The target was the outer membrane lipoprotein Blc from Kushneria: MPDMADLKGLLGSLASAMGGETGMPTGCQAVEGFELNRYLGLWYEIARLDHSFERGLEQVTAHYAMRDDGGVAVTNRGFNPDDNEWDEAEGKAFFEEDSGTGRFRVSFFGPFYAGYNILWLDDRYEHAIVAGPNHGFLWLLARSSSITPDMYEHMVDFARQNGFDTRALMLVSHDHA

The starting design was a 64-residue minibinder: SQEELVATYNDALALDKDIEKQQKYARKVKKEEGEAAGTKEFAEFRAKNLPRLDNLIARAKALL

Predicted starting complex, target first:
């Protein structure tokens, strides 16, 4: 049986999926001292709060590269086992603030942007916690397709401390990556 | 009421499913026909369906 929290979470996810919401979850702060060049390249999605854009996808990755216009080229891939097909989405991202703050706006369709906020990065840029514009969007990312149980627990604890419903986190399968 | 909460939630799930289908379709159009065509598809779906979302938000506020 759904409750008001379930409904609010779903409505937030729908609003973000339609684009135009570039904010940050209330009470969260993006990382400072951010160095974009160290963030580029391939990231594996270890876990997510599920939403329509990625529903059913496994082996999810994101690749980030510099664009000629100073923005970031975004390539998201995921495998849909129901269709036995890879889905790919190409987008662009730009800093929402100065380049030292891990806040971006991301678009996959023209002028429609959504918030992308790096809430936590380890010192080696090997694990990241990213939120969308509200608490309905959360990604746990890593440079490898798996992470240690201790690191996973650390990242989940961080997300819970920042107001995310970590009971709803879905682990993403990379068994054939 | 609980009946209103469930009805609102189910209508939100229906919109969620329509968004999922449209996002996949818009990505396909973008890949096959170019960025402008894909953006047009997404924009048209958004304009048609924002009233559905606004209605759901209003119904959720009425339940508080």
């Amino acid at each position: 049986m759904p409750d008001m929290a379930d409904l609010k979470g779903l409505l937030g996810s729908l609003a973000s999926a339609m684009g135009g919401e570039t904010g940050m979850p209330t009470g969260c702060q993006a990382v400072e001292g951010f160095e974009l060049n160290r963030y580029l390249g391939l990231w594996y999605e270890i876990a997510r709060l599920d939403h329509s854009f990625e529903r059913g996808l496994e082996q999810v990755t994101a690749h980030y590269a510099m664009r000629d216009d100073g923005g970031v080229a975004v390539t998201n891939r995921g495998f849909n086992p129901d269709d036995n097909e890879w889905d790919e989405a190409e987008g662009k991202a730009f800093f929402e603030e100065d380049s030292g703050t891990g806040r971006f706006r991301v678009s996959f369709f023209g002028p429609f942007y959504a918030g992308y906020n790096i809430l936590w990065l380890d010192d080696r840029y090997e694990h990241a916690i990213v939120a969308g514009p509200n608490h309905g969007f959360l990604w746990l990312l890593a440079r490898s397709s798996s992470i240690t149980p201790d690191m996973y627990e650390h990242m989940v604890d961080f997300a819970r401390q920042n107001g995310f419903d970590t009971r709803a986190l879905m682990l993403v399968s990379h068994d054939h990556a | 009421s609980q009946e209103e909460l469930v009805a609102t939630y189910n209508d939100a799930l229906a919109l969620d499913k329509d968004i999922e289908k449209q996002q996949k379709y818009a990505r396909k159009v973008k890949k096959e026909e170019g960025e402008a065509a894909g953006t047009k598809e997404f924009a048209e779906f958004r304009a048609k369906n924002l009233p559905r979302l606004d209605n759901l938000i209003a119904r959720a506020k009425a339940l508080l």

The binder's two helices lay against a site with two parts. Near its N-terminus, the target offered a hydrophobic helical face made of Met4, Leu7, Leu10, Leu11, Leu14 and Met18. Beyond this, its loops presented Phe53, Arg55, Phe109 and Phe112 beside a strand carrying Asp87. All structures and binding outcomes described here were computed rather than measured. Each variant was built on the best design so far, called the baseline.

With Q23M+T39K+F42Y, the binder ranked far below the baseline in predicted binding. Its Phe42 had nestled against target Met18, Phe109 and Phe112, whereas Tyr42 exchanged that packing for a hydrogen bond to the backbone of target Ala17. Binder Lys39 lost the threonine's bond to target Gly110, and position 23 moved from target Phe53 to Phe109. Disruption of the aromatic cluster may have contributed, and the mutations were discarded.

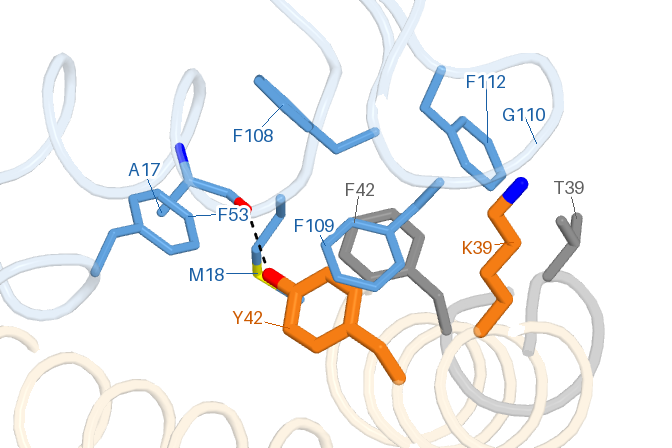
F42Y and T39K near target Met18, Phe109 and Phe112, with old side chains gray, new ones orange and target residues blue. Each close-up shows one of several predicted models, with close polar atoms joined by dashes; the text goes by what most predictions agree on, which may be fewer bonds.

Compared with the baseline, R27K+A60L ranked higher for predicted binding. Binder Ala60 had reached only target Leu7, but leucine also met Met4, Lys8 and Leu11, probably filling space along the helix. Binder Lys27 gave up the arginine's packing against target Ala89 and Phe109 for a salt bridge with Asp87 and a hydrogen bond to the Phe53 backbone. Either mutation could have supplied the gain, and both were kept.

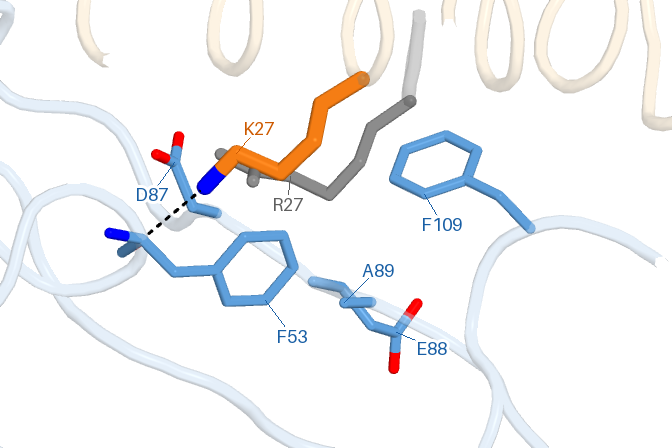
R27K beside target Phe53, Asp87, Ala89 and Phe109.

The L13M+A43D variant was expected to bind far more loosely and was dropped. Binder Met13 still touched target Leu10, but Asp43 lost the alanine's contact with target Phe112. The pose shifted, and the salt bridge from binder Asp16 to target Arg55 broke. A carboxylate is costly to bury against a phenyl ring, which offered one explanation.

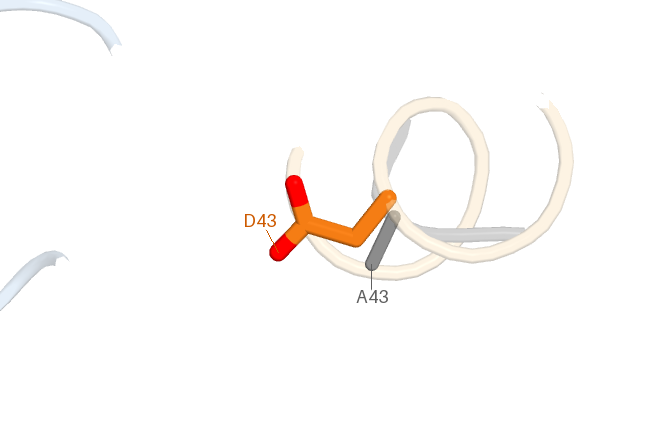
A43D, with the old binder laid onto the new pose and no target residue close enough to draw.

Under L13F+D16I+E20D+N49F, the modelled interface became far weaker, so the baseline stood. Binder Ile16 kept its packing against target Leu10 and Leu14 but could not pair with Arg55, although binder Asp20 still did. Both new phenylalanines merely grazed the target. The added hydrophobic bulk apparently did not repay the lost salt bridge.

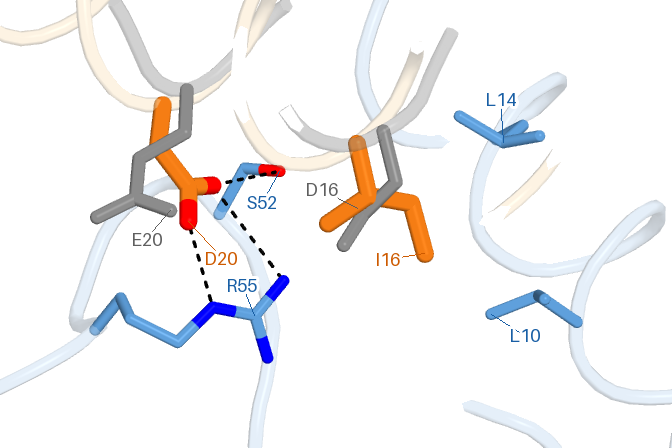
D16I and E20D with target Leu10, Leu14, Ser52 and Arg55.

Applied to the baseline, V6E+Q23M+L64Q was predicted to benefit binding. Binder Met23 traded the glutamine's hydrogen bonds for nonpolar contact with target Ala17, Phe53 and Phe109. Binder Glu6 and Gln64 stayed against target Pro2 and Met4, respectively. Elsewhere, binder Gln2 gained a hydrogen bond to the target's Pro2 backbone, and binder Lys24 paired with target Asp83. No single mutation could be credited, and all three were carried forward.

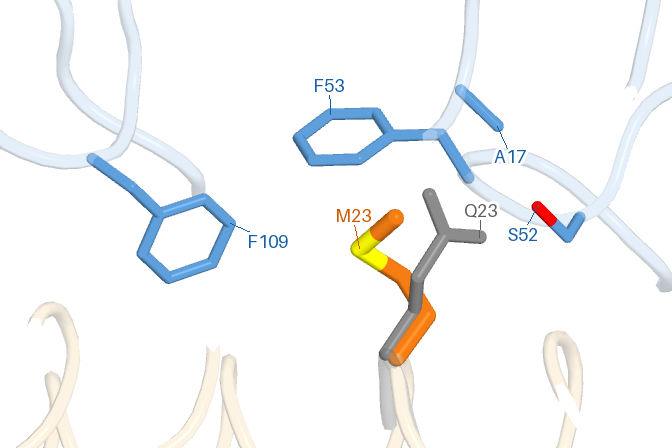
Q23M among target Ala17, Ser52, Phe53 and Phe109.

With Q22I+M23Q+L56A+I57H, predicted binding rose above the baseline, and all four mutations were adopted. The binder's restored Gln23 hydrogen-bonded to target Ser52 and the Phe53 backbone, while its position 22 still made no lasting contact. Binder Ala56 stayed against target Leu11, and His57 settled onto that same leucine, which isoleucine had only brushed. Since opposite exchanges at position 23 had both accompanied gains, its preference may have depended on the other mutations or been masked by them.

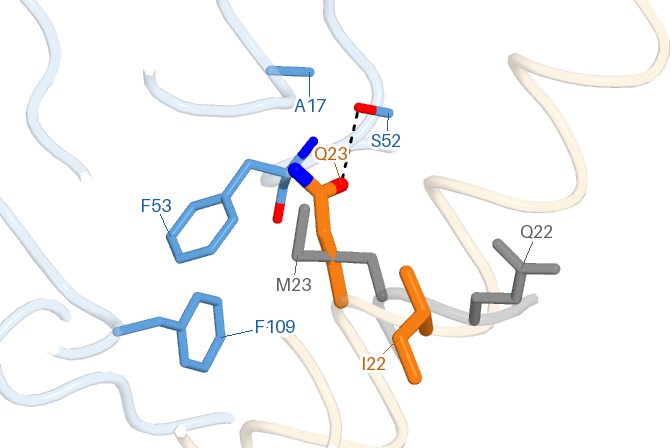
M23Q and Q22I with target Ser52, Phe53 and Phe109.

Set against the baseline, A12Q+D16E+E20K ranked far lower for predicted binding and was rejected. No reliable pose emerged, so only the old contacts could guide interpretation. Binder Glu20 had paired with target Arg55, which lysine would probably repel, and glutamine may have crowded the place where binder Ala12 met target Leu10.

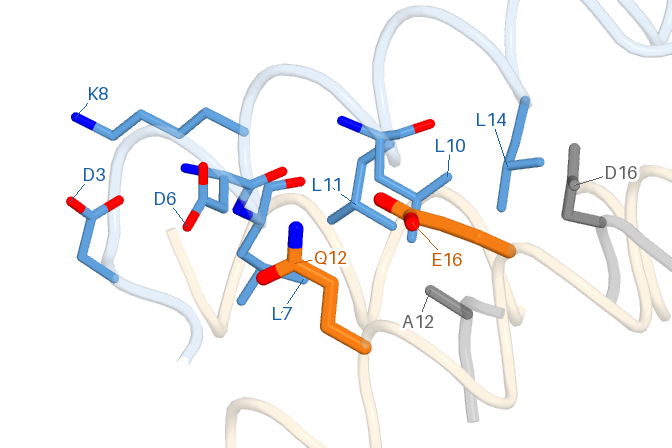
D16E and A12Q laid onto the earlier design's pose, near target Leu7, Leu10 and Leu14.

The E6Q+K27E+Q64K variant was predicted to be a far looser binder and was set aside. Binder Glu27 found the backbone of target Glu90 but lost the lysine's links to Asp87 and Phe53. Binder Lys64 still touched target Met4, yet sat near the target's positive Lys8, while binder Gln6 lost target Met1. Mismatched charges at two places were a plausible cause.

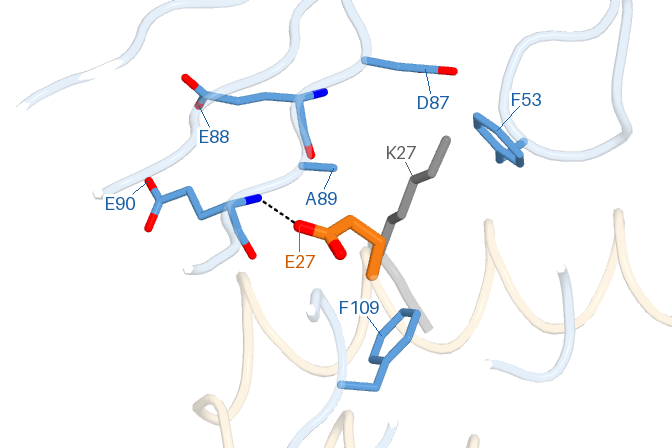
K27E beside target Phe53, Asp87 and Glu90.

Under D16E+K30F+L60D, predicted binding weakened greatly, and the baseline remained. The binder could not be placed with confidence. Aspartate would put a charge where binder Leu60 had lain among target Met4, Leu7 and Leu11. A phenylalanine side chain could not replace the bonds from binder Lys30 to the backbones of target Glu90 and Phe108, and the longer binder Glu16 may have suited target Arg55 less well.

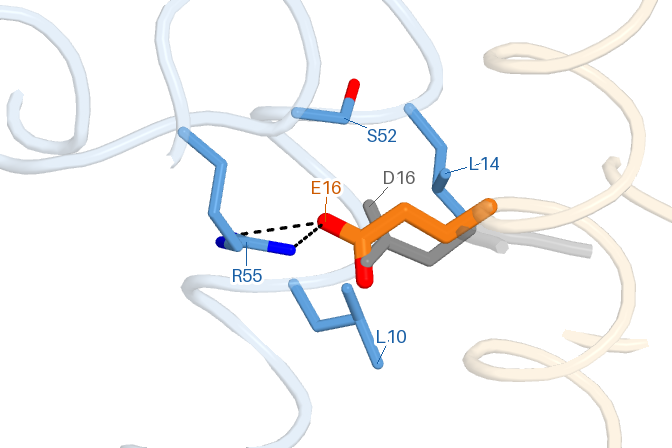
D16E near target Leu10, Leu14, Ser52 and Arg55.

Introducing L5M+K27A+F42M+A43S was computed to be highly detrimental to binding. Binder Met5 lost target Leu7, and Ala27 could not reach target Asp87 or Phe53. Binder Met42 held only target Phe109 of the phenylalanine's partners, and Ser43 scarcely met target Phe112. With losses spread along the site, no one cause stood out, and nothing was retained.

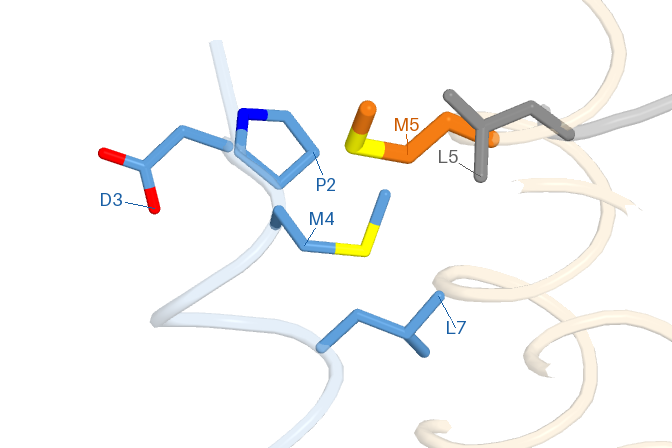
L5M with target Pro2, Asp3, Met4 and Leu7.

With T8V+D16L+K27V+N49E, the binder fell far below the baseline in predicted binding and was discarded. Its Leu16 and Val27 made nonpolar contacts with target Leu14 and Phe109, but their predecessors' salt bridges to target Arg55 and Asp87 were gone. Contacts at binder positions 8 and 49 were unchanged, making the lost charge pairs the likelier cause.

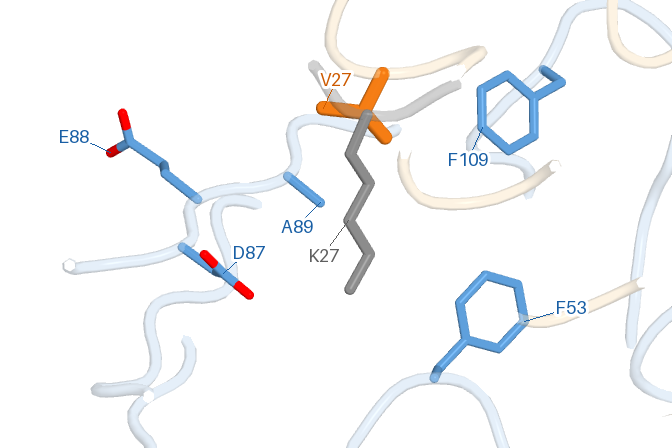
K27V beside target Phe53, Asp87 and Phe109.

Against the baseline, Q23M+G38M+L60A+L63M ranked far lower for modelled binding and was dropped. Binder Met23 and Met38 both reached target Phe109, and binder Met63 stayed on target Met4. However, the glutamine's hydrogen bonds disappeared, and binder Ala60 touched only target Leu7. The extra loop packing apparently could not offset these losses.

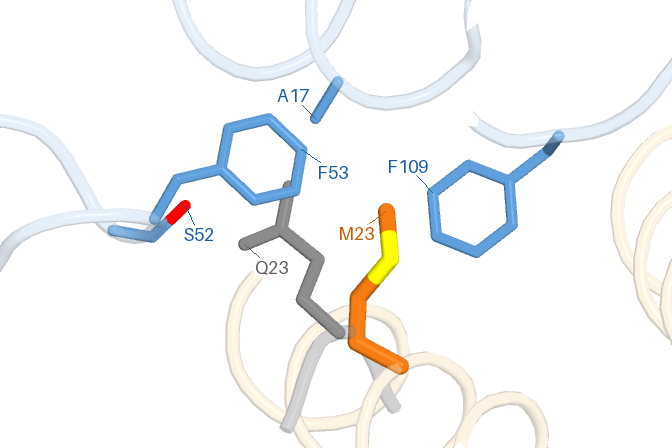
Q23M near target Ala17, Ser52, Phe53 and Phe109.

The E35S+L53N+L60E variant was expected to bind far more loosely and was rejected. It yielded no dependable pose. Binder Glu35 had only skimmed target Lys92, whereas binder Leu53 had covered target Leu14 and Ala15, and Leu60 the start of the same hydrophobic face. Replacing both leucines with polar residues probably undermined that packing.

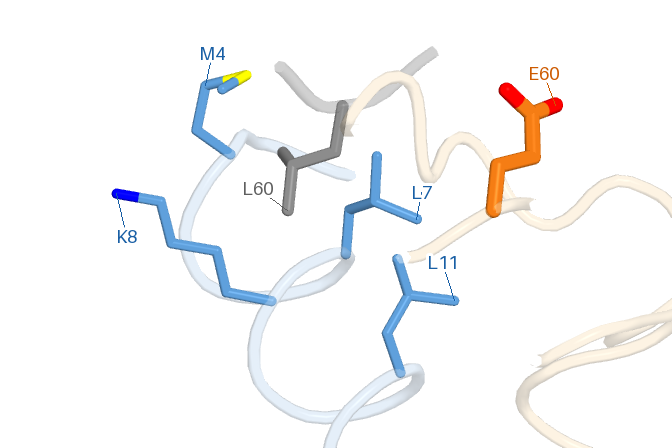
L60E laid onto the earlier design's pose, near target Met4, Leu7, Lys8 and Leu11.

Under L15V+E20R+K27E, the predicted interface became far weaker, and the baseline held. The pose was again uncertain. The charge reversals would set binder Arg20 against target Arg55 and binder Glu27 against target Asp87, probably turning attractions into repulsions. Valine may also have fallen short of target Leu14 and Met18, which binder Leu15 had touched.

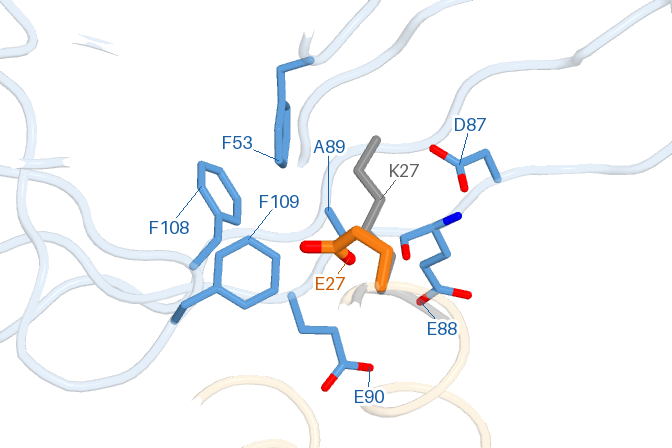
K27E laid onto the earlier design's pose, near target Phe53, Asp87 and Glu90.

Applied to the baseline, E6V+L63M+Q64L was predicted to be roughly neutral for binding and was not adopted. Binder Met63 and Leu64 kept contact with target Met4. Binder Val6 retained target Pro2 but lost Met1, and binder Gln2 lost its hydrogen bond. These edges of the interface seemed tolerant of such exchanges.

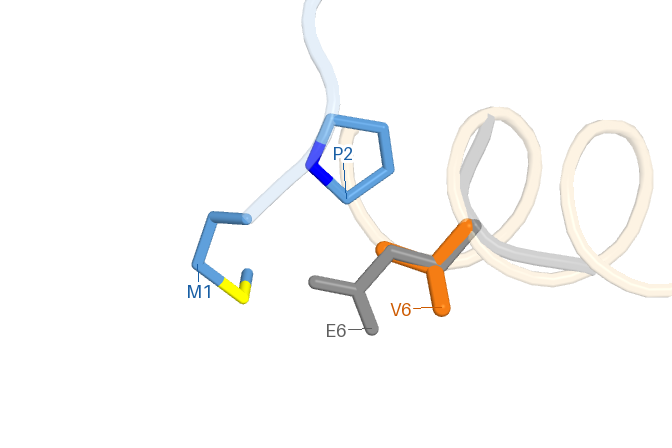
E6V beside target Met1 and Pro2.

With Q23H+F42L, the binder ranked far below the baseline in predicted binding, and neither mutation was kept. Binder His23 touched target Phe53 without the glutamine's hydrogen bonds, and binder Lys27 lost its hold on that residue. Binder Leu42 still met target Phe109 and Phe112 but no longer reached Met18. Either mutation may have been responsible.

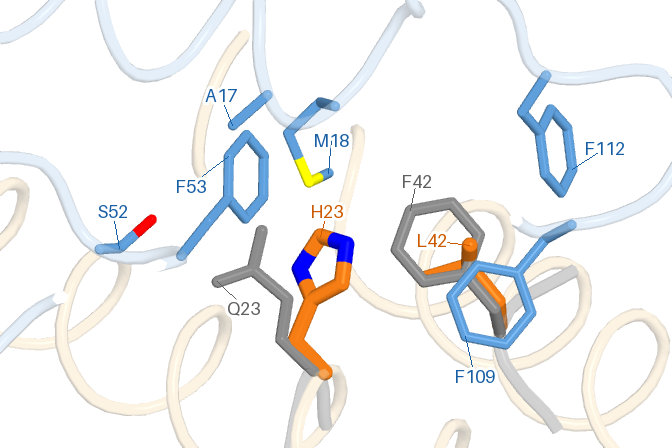
Q23H and F42L among target Met18, Ser52, Phe53, Phe109 and Phe112.

The best design carried V6E+Q22I+R27K+L56A+I57H+A60L+L64Q relative to the start. It ranked far above the starting design in predicted binding, with a confidently modelled interface.

Its sequence was: SQEELEATYNDALALDKDIEKIQKYAKKVKKEEGEAAGTKEFAEFRAKNLPRLDNAHARLKALQ

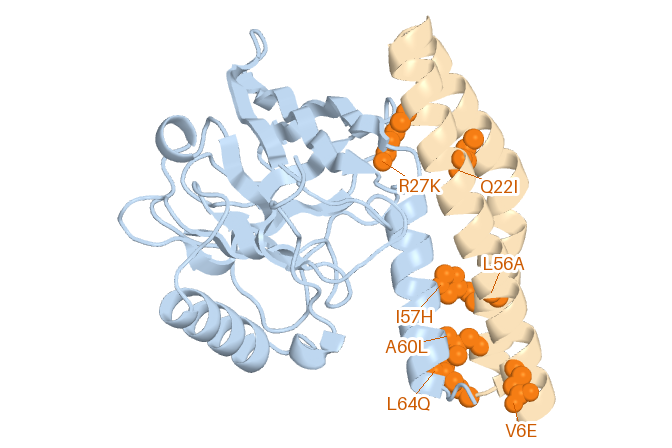
The final complex, with the target pale blue, the binder pale orange and side chains that differ from the start as orange spheres.

Overall, the predictions favored a binder that covered the target's helical face with nonpolar side chains, notably Leu60, supported by Leu5, Tyr9, Leu15, Ile19 and Leu53. They favored Phe42 on the binder to span target Met18, Phe109 and Phe112, with a small, nonpolar Ala43 beside it. The preferred charges were binder Asp16 and Glu20 facing target Arg55, and binder Lys27 facing target Asp87. Binder Gln23, Lys30 and Thr39 added hydrogen bonds, although methionine at position 23 also appeared in an improved variant.

Because mutations always came in groups, these preferences remained inferences. The predictions argued against removing or reversing those charges, shrinking Leu60, replacing Phe42, or putting an acid at binder position 43 or 60. They left more freedom at binder positions 6, 63 and 64, though a positive charge near target Lys8 seemed best avoided.